The target, dihydroorotate dehydrogenase from Hyphomicrobiales: MTTPDLIYKIATEAAYAPARHASAFAGMPIDAADGYIHFSTATQLAETLRLHFAGQSGLVILGVRTAGLGENLVWEASRGGALFPHLYGGPLPASAIAFEAKVDVAADGSCTLPEAVR

The starting design, a 92-residue minibinder: QLKEPSREDYEAWRAINRVLYAGELTPEQAAELRRLAKKSPFAREILRVLERLEGASPAGKRAALREARRLVRRYFGPYRNEFLRKFSKSPY

The predicted pose of the binder on its target:
Amino acid sequence: MTTPDLIYKIATEAAYAPARHASAFAGMPIDAADGYIHFSTATQLAETLRLHFAGQSGLVILGVRTAGLGENLVWEASRGGALFPHLYGGPLPASAIAFEAKVDVAADGSCTLPEAVR
Amino acid sequence: QLKEPSREDYEAWRAINRVLYAGELTPEQAAELRRLAKKSPFAREILRVLERLEGASPAGKRAALREARRLVRRYFGPYRNEFLRKFSKSPY
């Protein structure tokens, strides 16, 4: 398995907005509680949104380049025993963020992923 | 190296990662890690490094955090997936 070029962070607009004018994004409350920044691959993203973000609006998907994250990006067992990308060692550098895109998740968990998610 | 990773090893690994994420060690976190270190010897060694954060210069803090991350990877890294499969309750 090769490392994908992009991985995806789910954030709230409220939590992410200050980072647009900063050098890094500190992550979401769950990241601090777990001690690393949670990401999804393109194929993992829809299910994470469906299971955990149903009915939520004001979300933003951050497309994040893996190339600059170094050895602190590790692939670890999580949902269903599958490997998910986790970033240890501090905030997500703004320079690694390739794009952001707004999403809302319907009450039934469905959403339209941004076309940039690939 | 851990011959049979324990729940206390997992809890120490998680507690240390929260300290590394925040970049600081609170008195409550230090007390938690001291309790866990009774059954997790590697946690004891890493806690000694983390205690250097208190009162350290910015460069001293960066050095202590770097050393603690290296030790975490060396001591707990080989057991990461076993820990998560065995003990994790993360919904993600």
């Amino acid at each position: 398995m090769t490392t994908p070029d992009l991985i995806y962070k789910i954030a709230t607009e409220a939590a992410y907005a200050p980072a647009r004018h900063a050098s890094a994004f500190a992550g979401m409350p769950i990241d601090a509680a777990d001690g690393y920044i949670h990401f999804s691959t393109a194929t993992q993203l829809a299910e994470t949104l469906r299971l955990h973000f149903a009915g939520q609006s004001g979300l933003v998907i951050l497309g994040v380049r893996t190339a600059g994250l170094g050895e602190n990006l590790v692939w670890e067992a999580s949902r269903g025993g599958a490997l998910f990308p986790h970033l240890y060692g501090g905030p997500l550098p703004a320079s690694a963020i390739a794009f952001e895109a707004k999403v809302d998740v319907a009450a039934d968990g469905s959403c339209t992923l941004p076309e940039a998610v690939r | 190296q851990l011959k049979e990773p324990s729940r206390e090893d997992y809890e120490a690994w998680r507690a240390i990662n929260r300290v590394l994420y925040a970049g600081e060690l609170t008195p409550e976190q230090a007390a938690e890690l001291r309790r866990l270190a009774k059954k997790s010897p590697f946690a004891r060694e890493i806690l000694r490094v983390l205690e250097r954060l208190e009162g350290a210069s910015p460069a001293g803090k960066r050095a202590a955090l770097r050393e603690a991350r290296r030790l975490v990877r060396r001591y707990f890294g080989p057991y990461r997936n076993e820990f998560l499969r065995k003990f994790s309750k993360s919904p993600y």

The site had two main patches. Target residues D31 to I37 offered exposed backbone, nonpolar surface and the acidic D34 to the binder's first helix. Target residues E71 to G81, including the acidic E71 and E76, faced its fourth and fifth helices, while the binder's tail reached target H38 and H52.

All structures and binding changes here were computed predictions, with nothing measured in the lab. Each candidate added script-chosen mutations to the working design, the best binder so far.

In the R18Q and L84K variant, the binder's predicted hold on the target was weaker. Q18 added a hydrogen bond to the backbone of target A33, and K84 bonded to target Y36. But position 84 stopped packing against target E76, and binder R14 lost its packing and backbone bond with target D34. The new bonds apparently did not repay those losses.

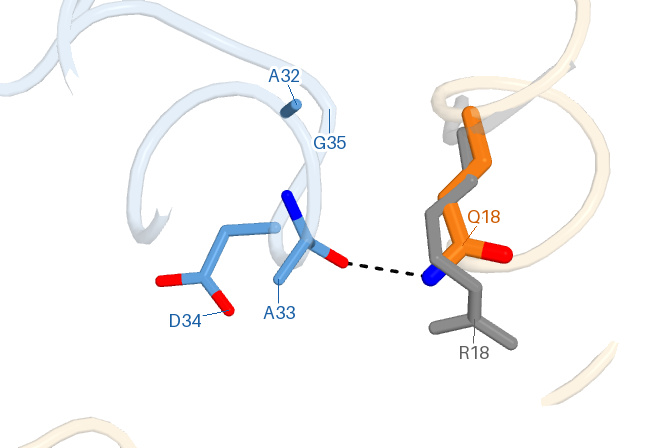
R18Q beside target A33 and D34, with the old side chain gray, the new one orange and target residues blue. The close-ups each come from a single predicted structure, whose polar contacts are dashed; some don't hold up in repeat predictions, and the text doesn't count them.

The binder with W13I, R14V and R18W was a far weaker predicted hit than the working design, with no reliable placement on the target. Binder R14 had formed a salt bridge with target D34, which valine cannot do. That was a plausible cause, though the bulky tryptophan at 18 or the smaller residue at 13 could also have mattered.

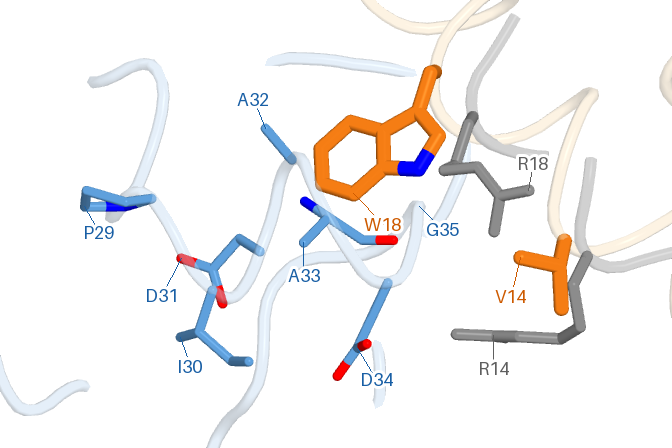
R18W and R14V, overlaid on the earlier pose, near target A33 and D34.

Carrying R18Y and R73N, the binder formed a modelled interaction far weaker than the working design's. R18 had rested against target A33, and R73 had paired with target E71. The candidate had no clear pose, perhaps because it gave up two positive charges facing an acidic site.

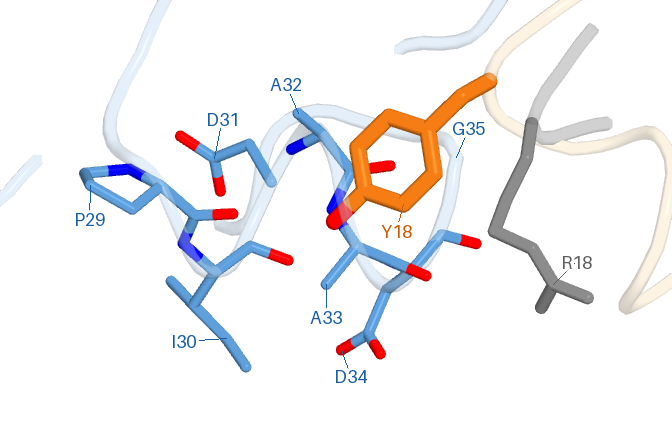
R18Y, overlaid on the earlier pose, beside target P29 to G35.

With R80A and Y92H, the predicted hold was much weaker, and the binder's position became uncertain. Alanine could not keep R80's salt bridge to target E76 or readily reach target V74. Histidine also offered a smaller, more polar ring where Y92 had leaned on target H38.

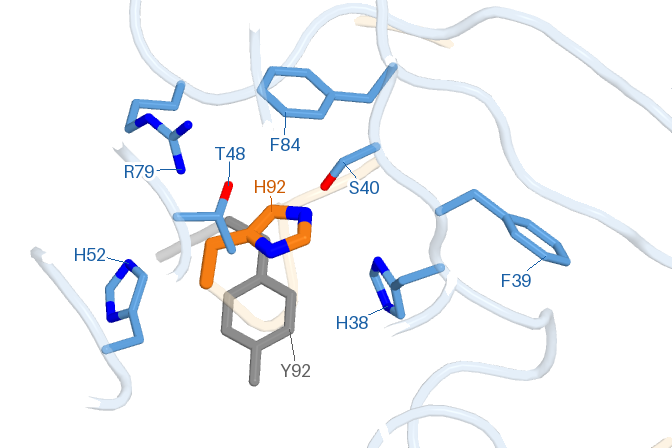
Y92H among target H38, T48, H52 and R79.

The R14K and N17A candidate came out as a far weaker hit in the prediction, without a trustworthy pose. Lysine kept the charge facing target D34 but lacked arginine's broad hydrogen-bonding group, while alanine shortened a side chain that had touched target G35 and Y88. Preserving charge seemed insufficient here.

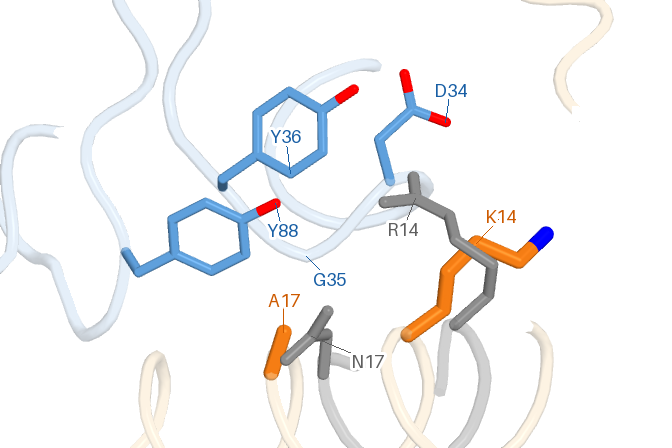
R14K and N17A near target D34, G35, Y36 and Y88.

With R14I, R18W and Y21Q, the computed interaction fell far below the working design's, and no dependable arrangement emerged. The ring of Y21 had lain against target D31, A32, G35, Y36 and I37. Glutamine probably covered that surface poorly, and isoleucine at 14 also ruled out the salt bridge to target D34.

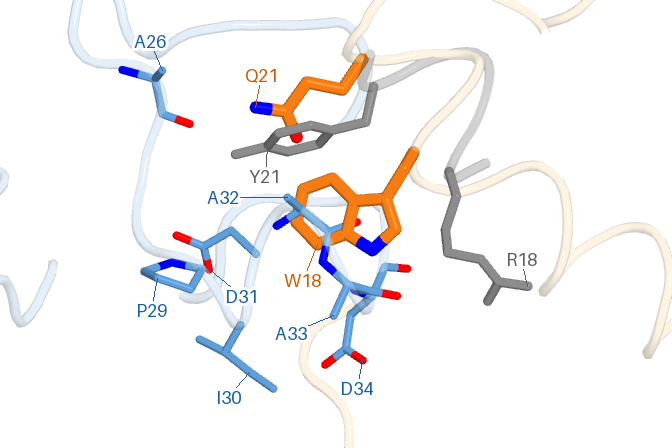
Y21Q and R18W, overlaid on the earlier pose, near target A26, D31, A32 and A33.

In the R18H, R80K and R85H variant, the expected hold was far weaker. The three arginines had contacted target A33, E76 and A77, respectively. Histidine is shorter and mostly uncharged at neutral pH, so lost reach and charge were possible causes, but the pose was too uncertain to tell.

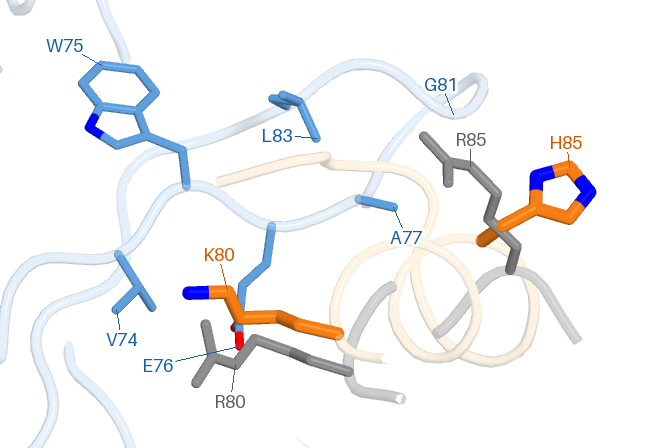
R80K and R85H, overlaid on the earlier pose, near target E76, A77 and G81.

The binder with N81L and L84H was a weaker predicted hit. L81 packed against target A77 but could not make asparagine's hydrogen bond to its backbone. H84 made no lasting contact where leucine had touched target E76 and A77, and binder R85 also slipped off A77, suggesting a looser fit along the fifth helix.

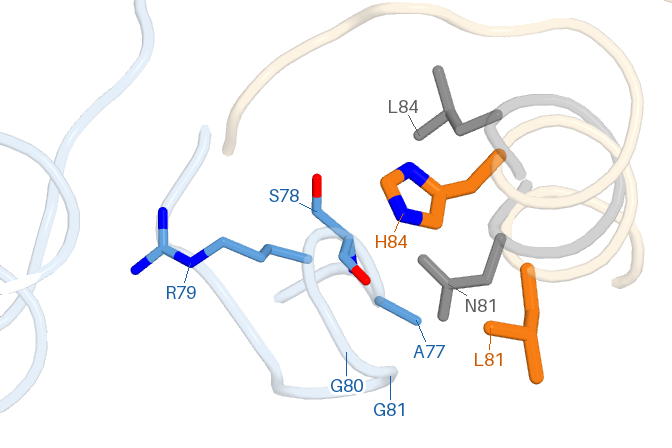
L84H and N81L near target A77 to G81, with the old binder overlaid on the new pose.

Carrying R69G, R73K and Y92L, the binder formed a far weaker modelled interaction and could not be placed reliably. Glycine removed the side chain that had met target G89 and may have destabilized the fourth helix. The other mutations altered the salt-bridge partner of target E71 and removed the ring against target H38.

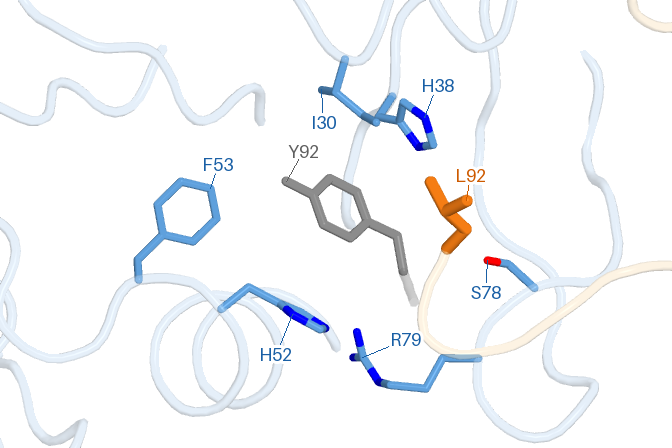
Y92L, overlaid on the earlier pose, among target I30, H38, H52 and F53.

With N81E and P91V, the predicted hold dropped sharply, leaving no credible pose. N81 had bonded to the backbone of target A77, and glutamate may have been repelled by neighboring target E76. Valine also removed the rigid proline that had rested on target H52.

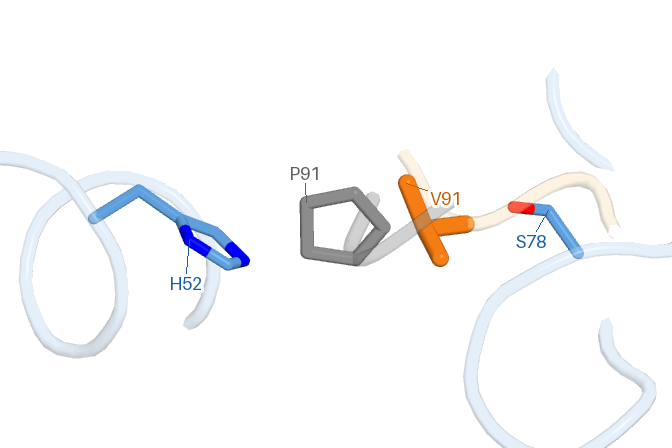
P91V near target H52 and S78.

The R14Y, N17V and R73K candidate was a much weaker computed hit, with its placement unresolved. Tyrosine could not supply R14's charge to target D34, and valine, a poor helix former, replaced the asparagine against target G35 and Y88. Lysine kept the charge facing target E71, though perhaps not the geometry. The starting sequence remained the working design.

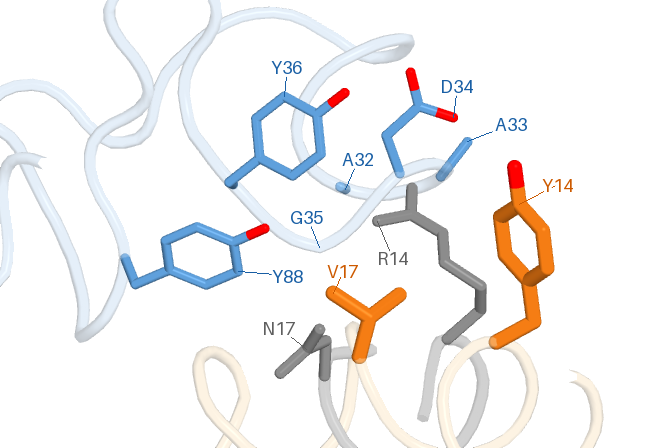
R14Y and N17V, overlaid on the earlier pose, near target D34, G35 and Y88.

Carrying Y21F and A31E, the binder formed a stronger predicted interaction and became the working design. F21 lost tyrosine's hydrogen bond to the backbone of target A26 but kept its packing against target D31, A32, G35, Y36 and I37, suggesting that the ring mattered more than the hydroxyl. Binder Y92 also picked up target F53. Position 31 of the binder had no steady contact before or after, though its contribution could not be excluded.

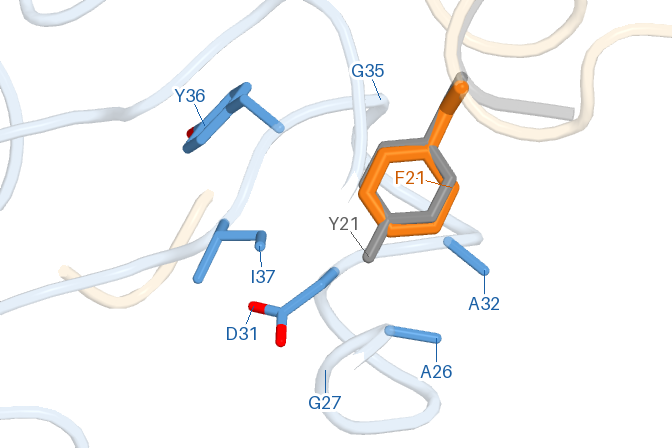
Y21F among target A26, D31, A32, G35, Y36 and I37.

In the E4N, R80N and P91R variant, the modelled hold was stronger, and all three mutations were kept. N80 hydrogen-bonded to target E76, replacing arginine's salt bridge there and its bond to the backbone of target W75. R91 traded proline's packing on target I30 and H52 for a bond from its own backbone to H52, while binder Y92 settled against both. That rearranged tail may have helped, despite some hydrogen bonds lost elsewhere. Position 4 stayed off the interface.

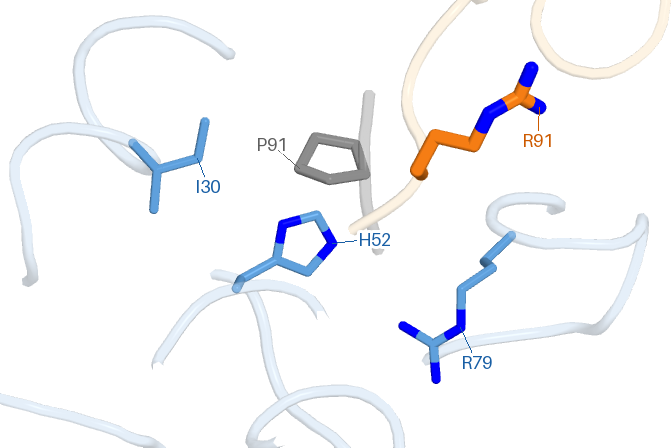
P91R near target I30, H52 and R79.

The binder with S40A, R69N and Y75D was a far weaker predicted hit. N69 exchanged packing on target G89 for a hydrogen bond to target N72, which binder R73 stopped bonding to. Positions 40 and 75 stayed out of lasting touch with the target in both designs, and new bonds appeared elsewhere, so the contacts did not explain so large a drop.

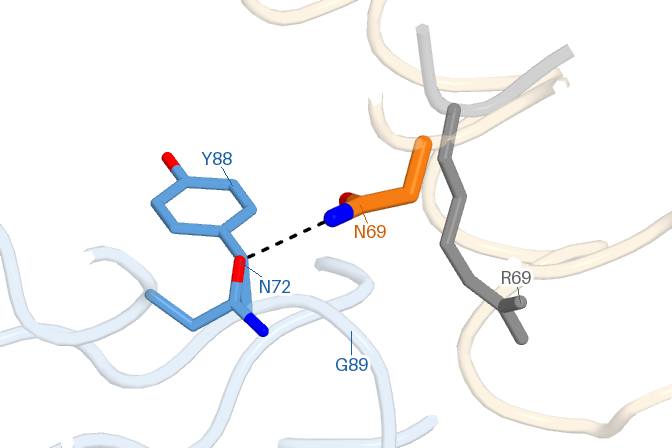
R69N near target N72, Y88 and G89.

Carrying F21S, L84R and Y92S, the binder formed a much weaker modelled interaction, with no settled position on the target. F21 had covered target D31, A32 and G35 to I37, while Y92 had nestled among target I30, H38, T48, H52 and F53. Serine was probably too small and polar to stand in for either ring. Arginine also put a charge where L84 had lain against target E76 and A77.

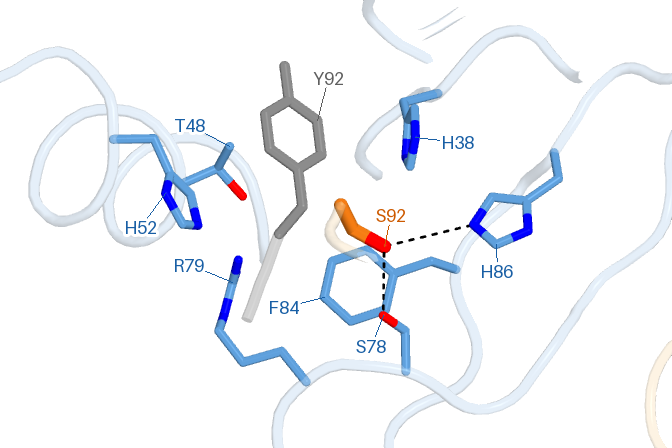
Y92S among target H38, T48, H52 and R79.

With W13F and R18Q, the computed hold was far weaker than the working design's, and the candidate lacked a convincing pose. W13 had only grazed target E76 and Y88, while R18 had touched target A33. An earlier candidate containing R18Q had kept its pose, which hinted that the tryptophan mattered more than its contacts implied, although other residues differed too.

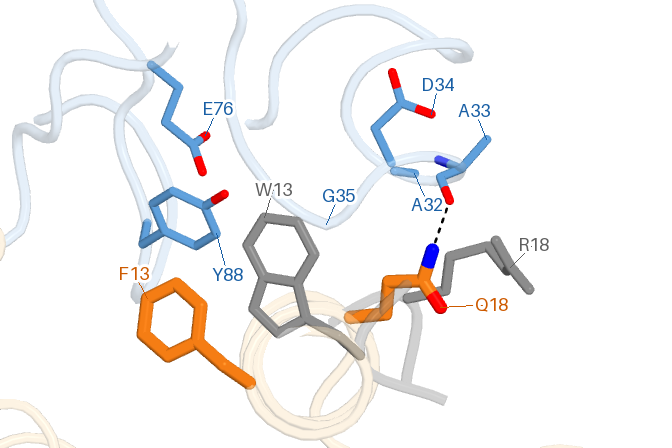
R18Q and W13F near target A33, D34, E76 and Y88.

The binder with L20I and F42Y was a stronger predicted hit and became the working design. Leucine at 20 had made no lasting contact, whereas isoleucine, which branches closer to the backbone, rested against target G89. Binder F21 also reached target G90, and binder R14 bonded to the backbone of target A33, suggesting a snugger first helix. Binder R69 took over the bond to target N72 from R73. Position 42 stayed off the interface, though it could have helped indirectly.

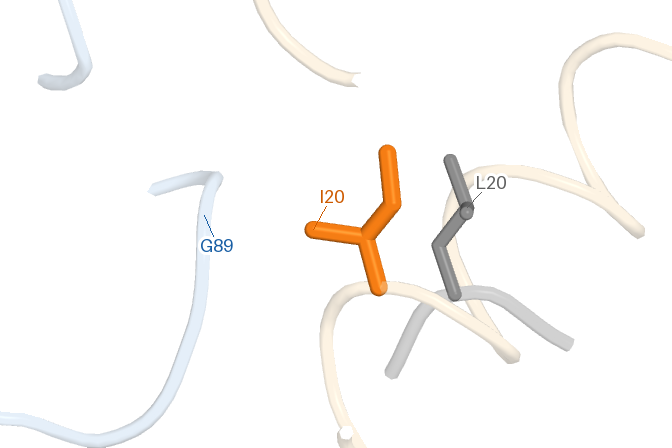
L20I beside target G89.

Carrying I20M and F21Y, the binder formed a far weaker predicted interaction and had no reliable pose. Methionine put a longer, more flexible chain where I20 had met target G89. Tyrosine restored a hydroxyl to a ring that now lay against target A26 and G90 as well as its original patch. The starting design had accommodated tyrosine, so the methionine or the combination may have disturbed this closer fit.

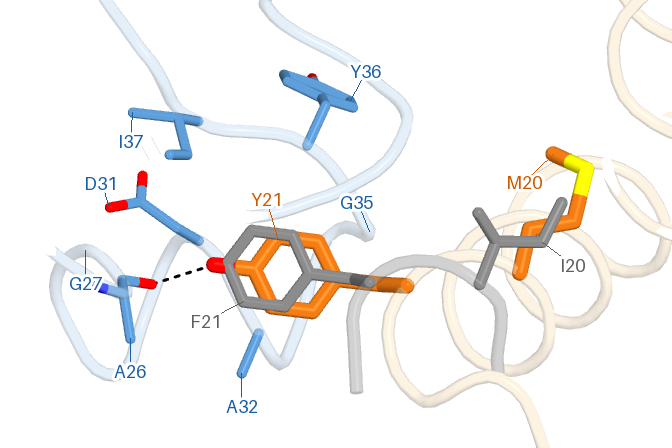
F21Y and I20M near target A26, D31, A32, G35, Y36 and I37.

The best design overall carried E4N, L20I, Y21F, A31E, F42Y, R80N and P91R, and was predicted to bind far better than the start, with a confidently modelled interface: QLKNPSREDYEAWRAINRVIFAGELTPEQAEELRRLAKKSPYAREILRVLERLEGASPAGKRAALREARRLVRRYFGPYNNEFLRKFSKSRY

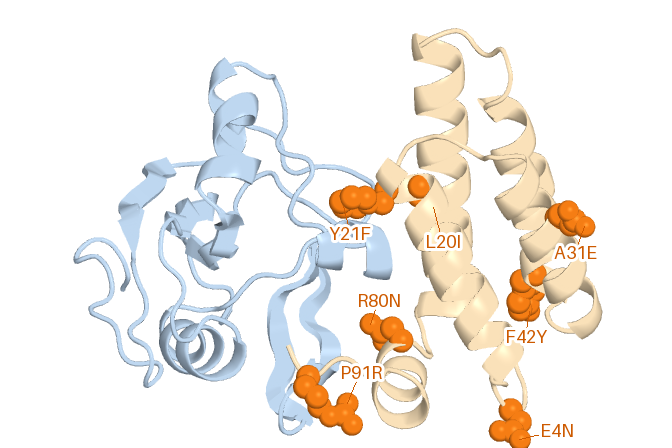
The final complex, with the target pale blue, the binder pale orange and the side chains changed from the start as orange spheres.

The predictions favored a binder with two aromatic anchors: phenylalanine at 21, spread over the target's D31 to I37 stretch, and tyrosine at 92, among target I30, H38, T48 and F53. Along the first helix, they favored tryptophan at 13 and asparagine at 17 against target Y88, isoleucine at 20 against target G89, and arginines at 14 and 18 facing target D34 and A33.

At the second patch, the preferred design offered arginines at 69 and 73 to target N72 and E71. Asparagines at 80 and 81 hydrogen-bonded to target E76 and the backbone of A77, with binder L84 and R85 packed alongside. A salt bridge to target E76 appeared dispensable.

The predictions argued against shrinking either aromatic anchor, replacing binder R14, R18 or R73, or putting a polar or charged residue at 84. Because every candidate combined mutations, these were patterns across candidates, and no single mutation's effect was isolated. Overall, the modelled site favored closely packed rings and well-placed arginines over extra hydrogen bonds gained at the cost of packing.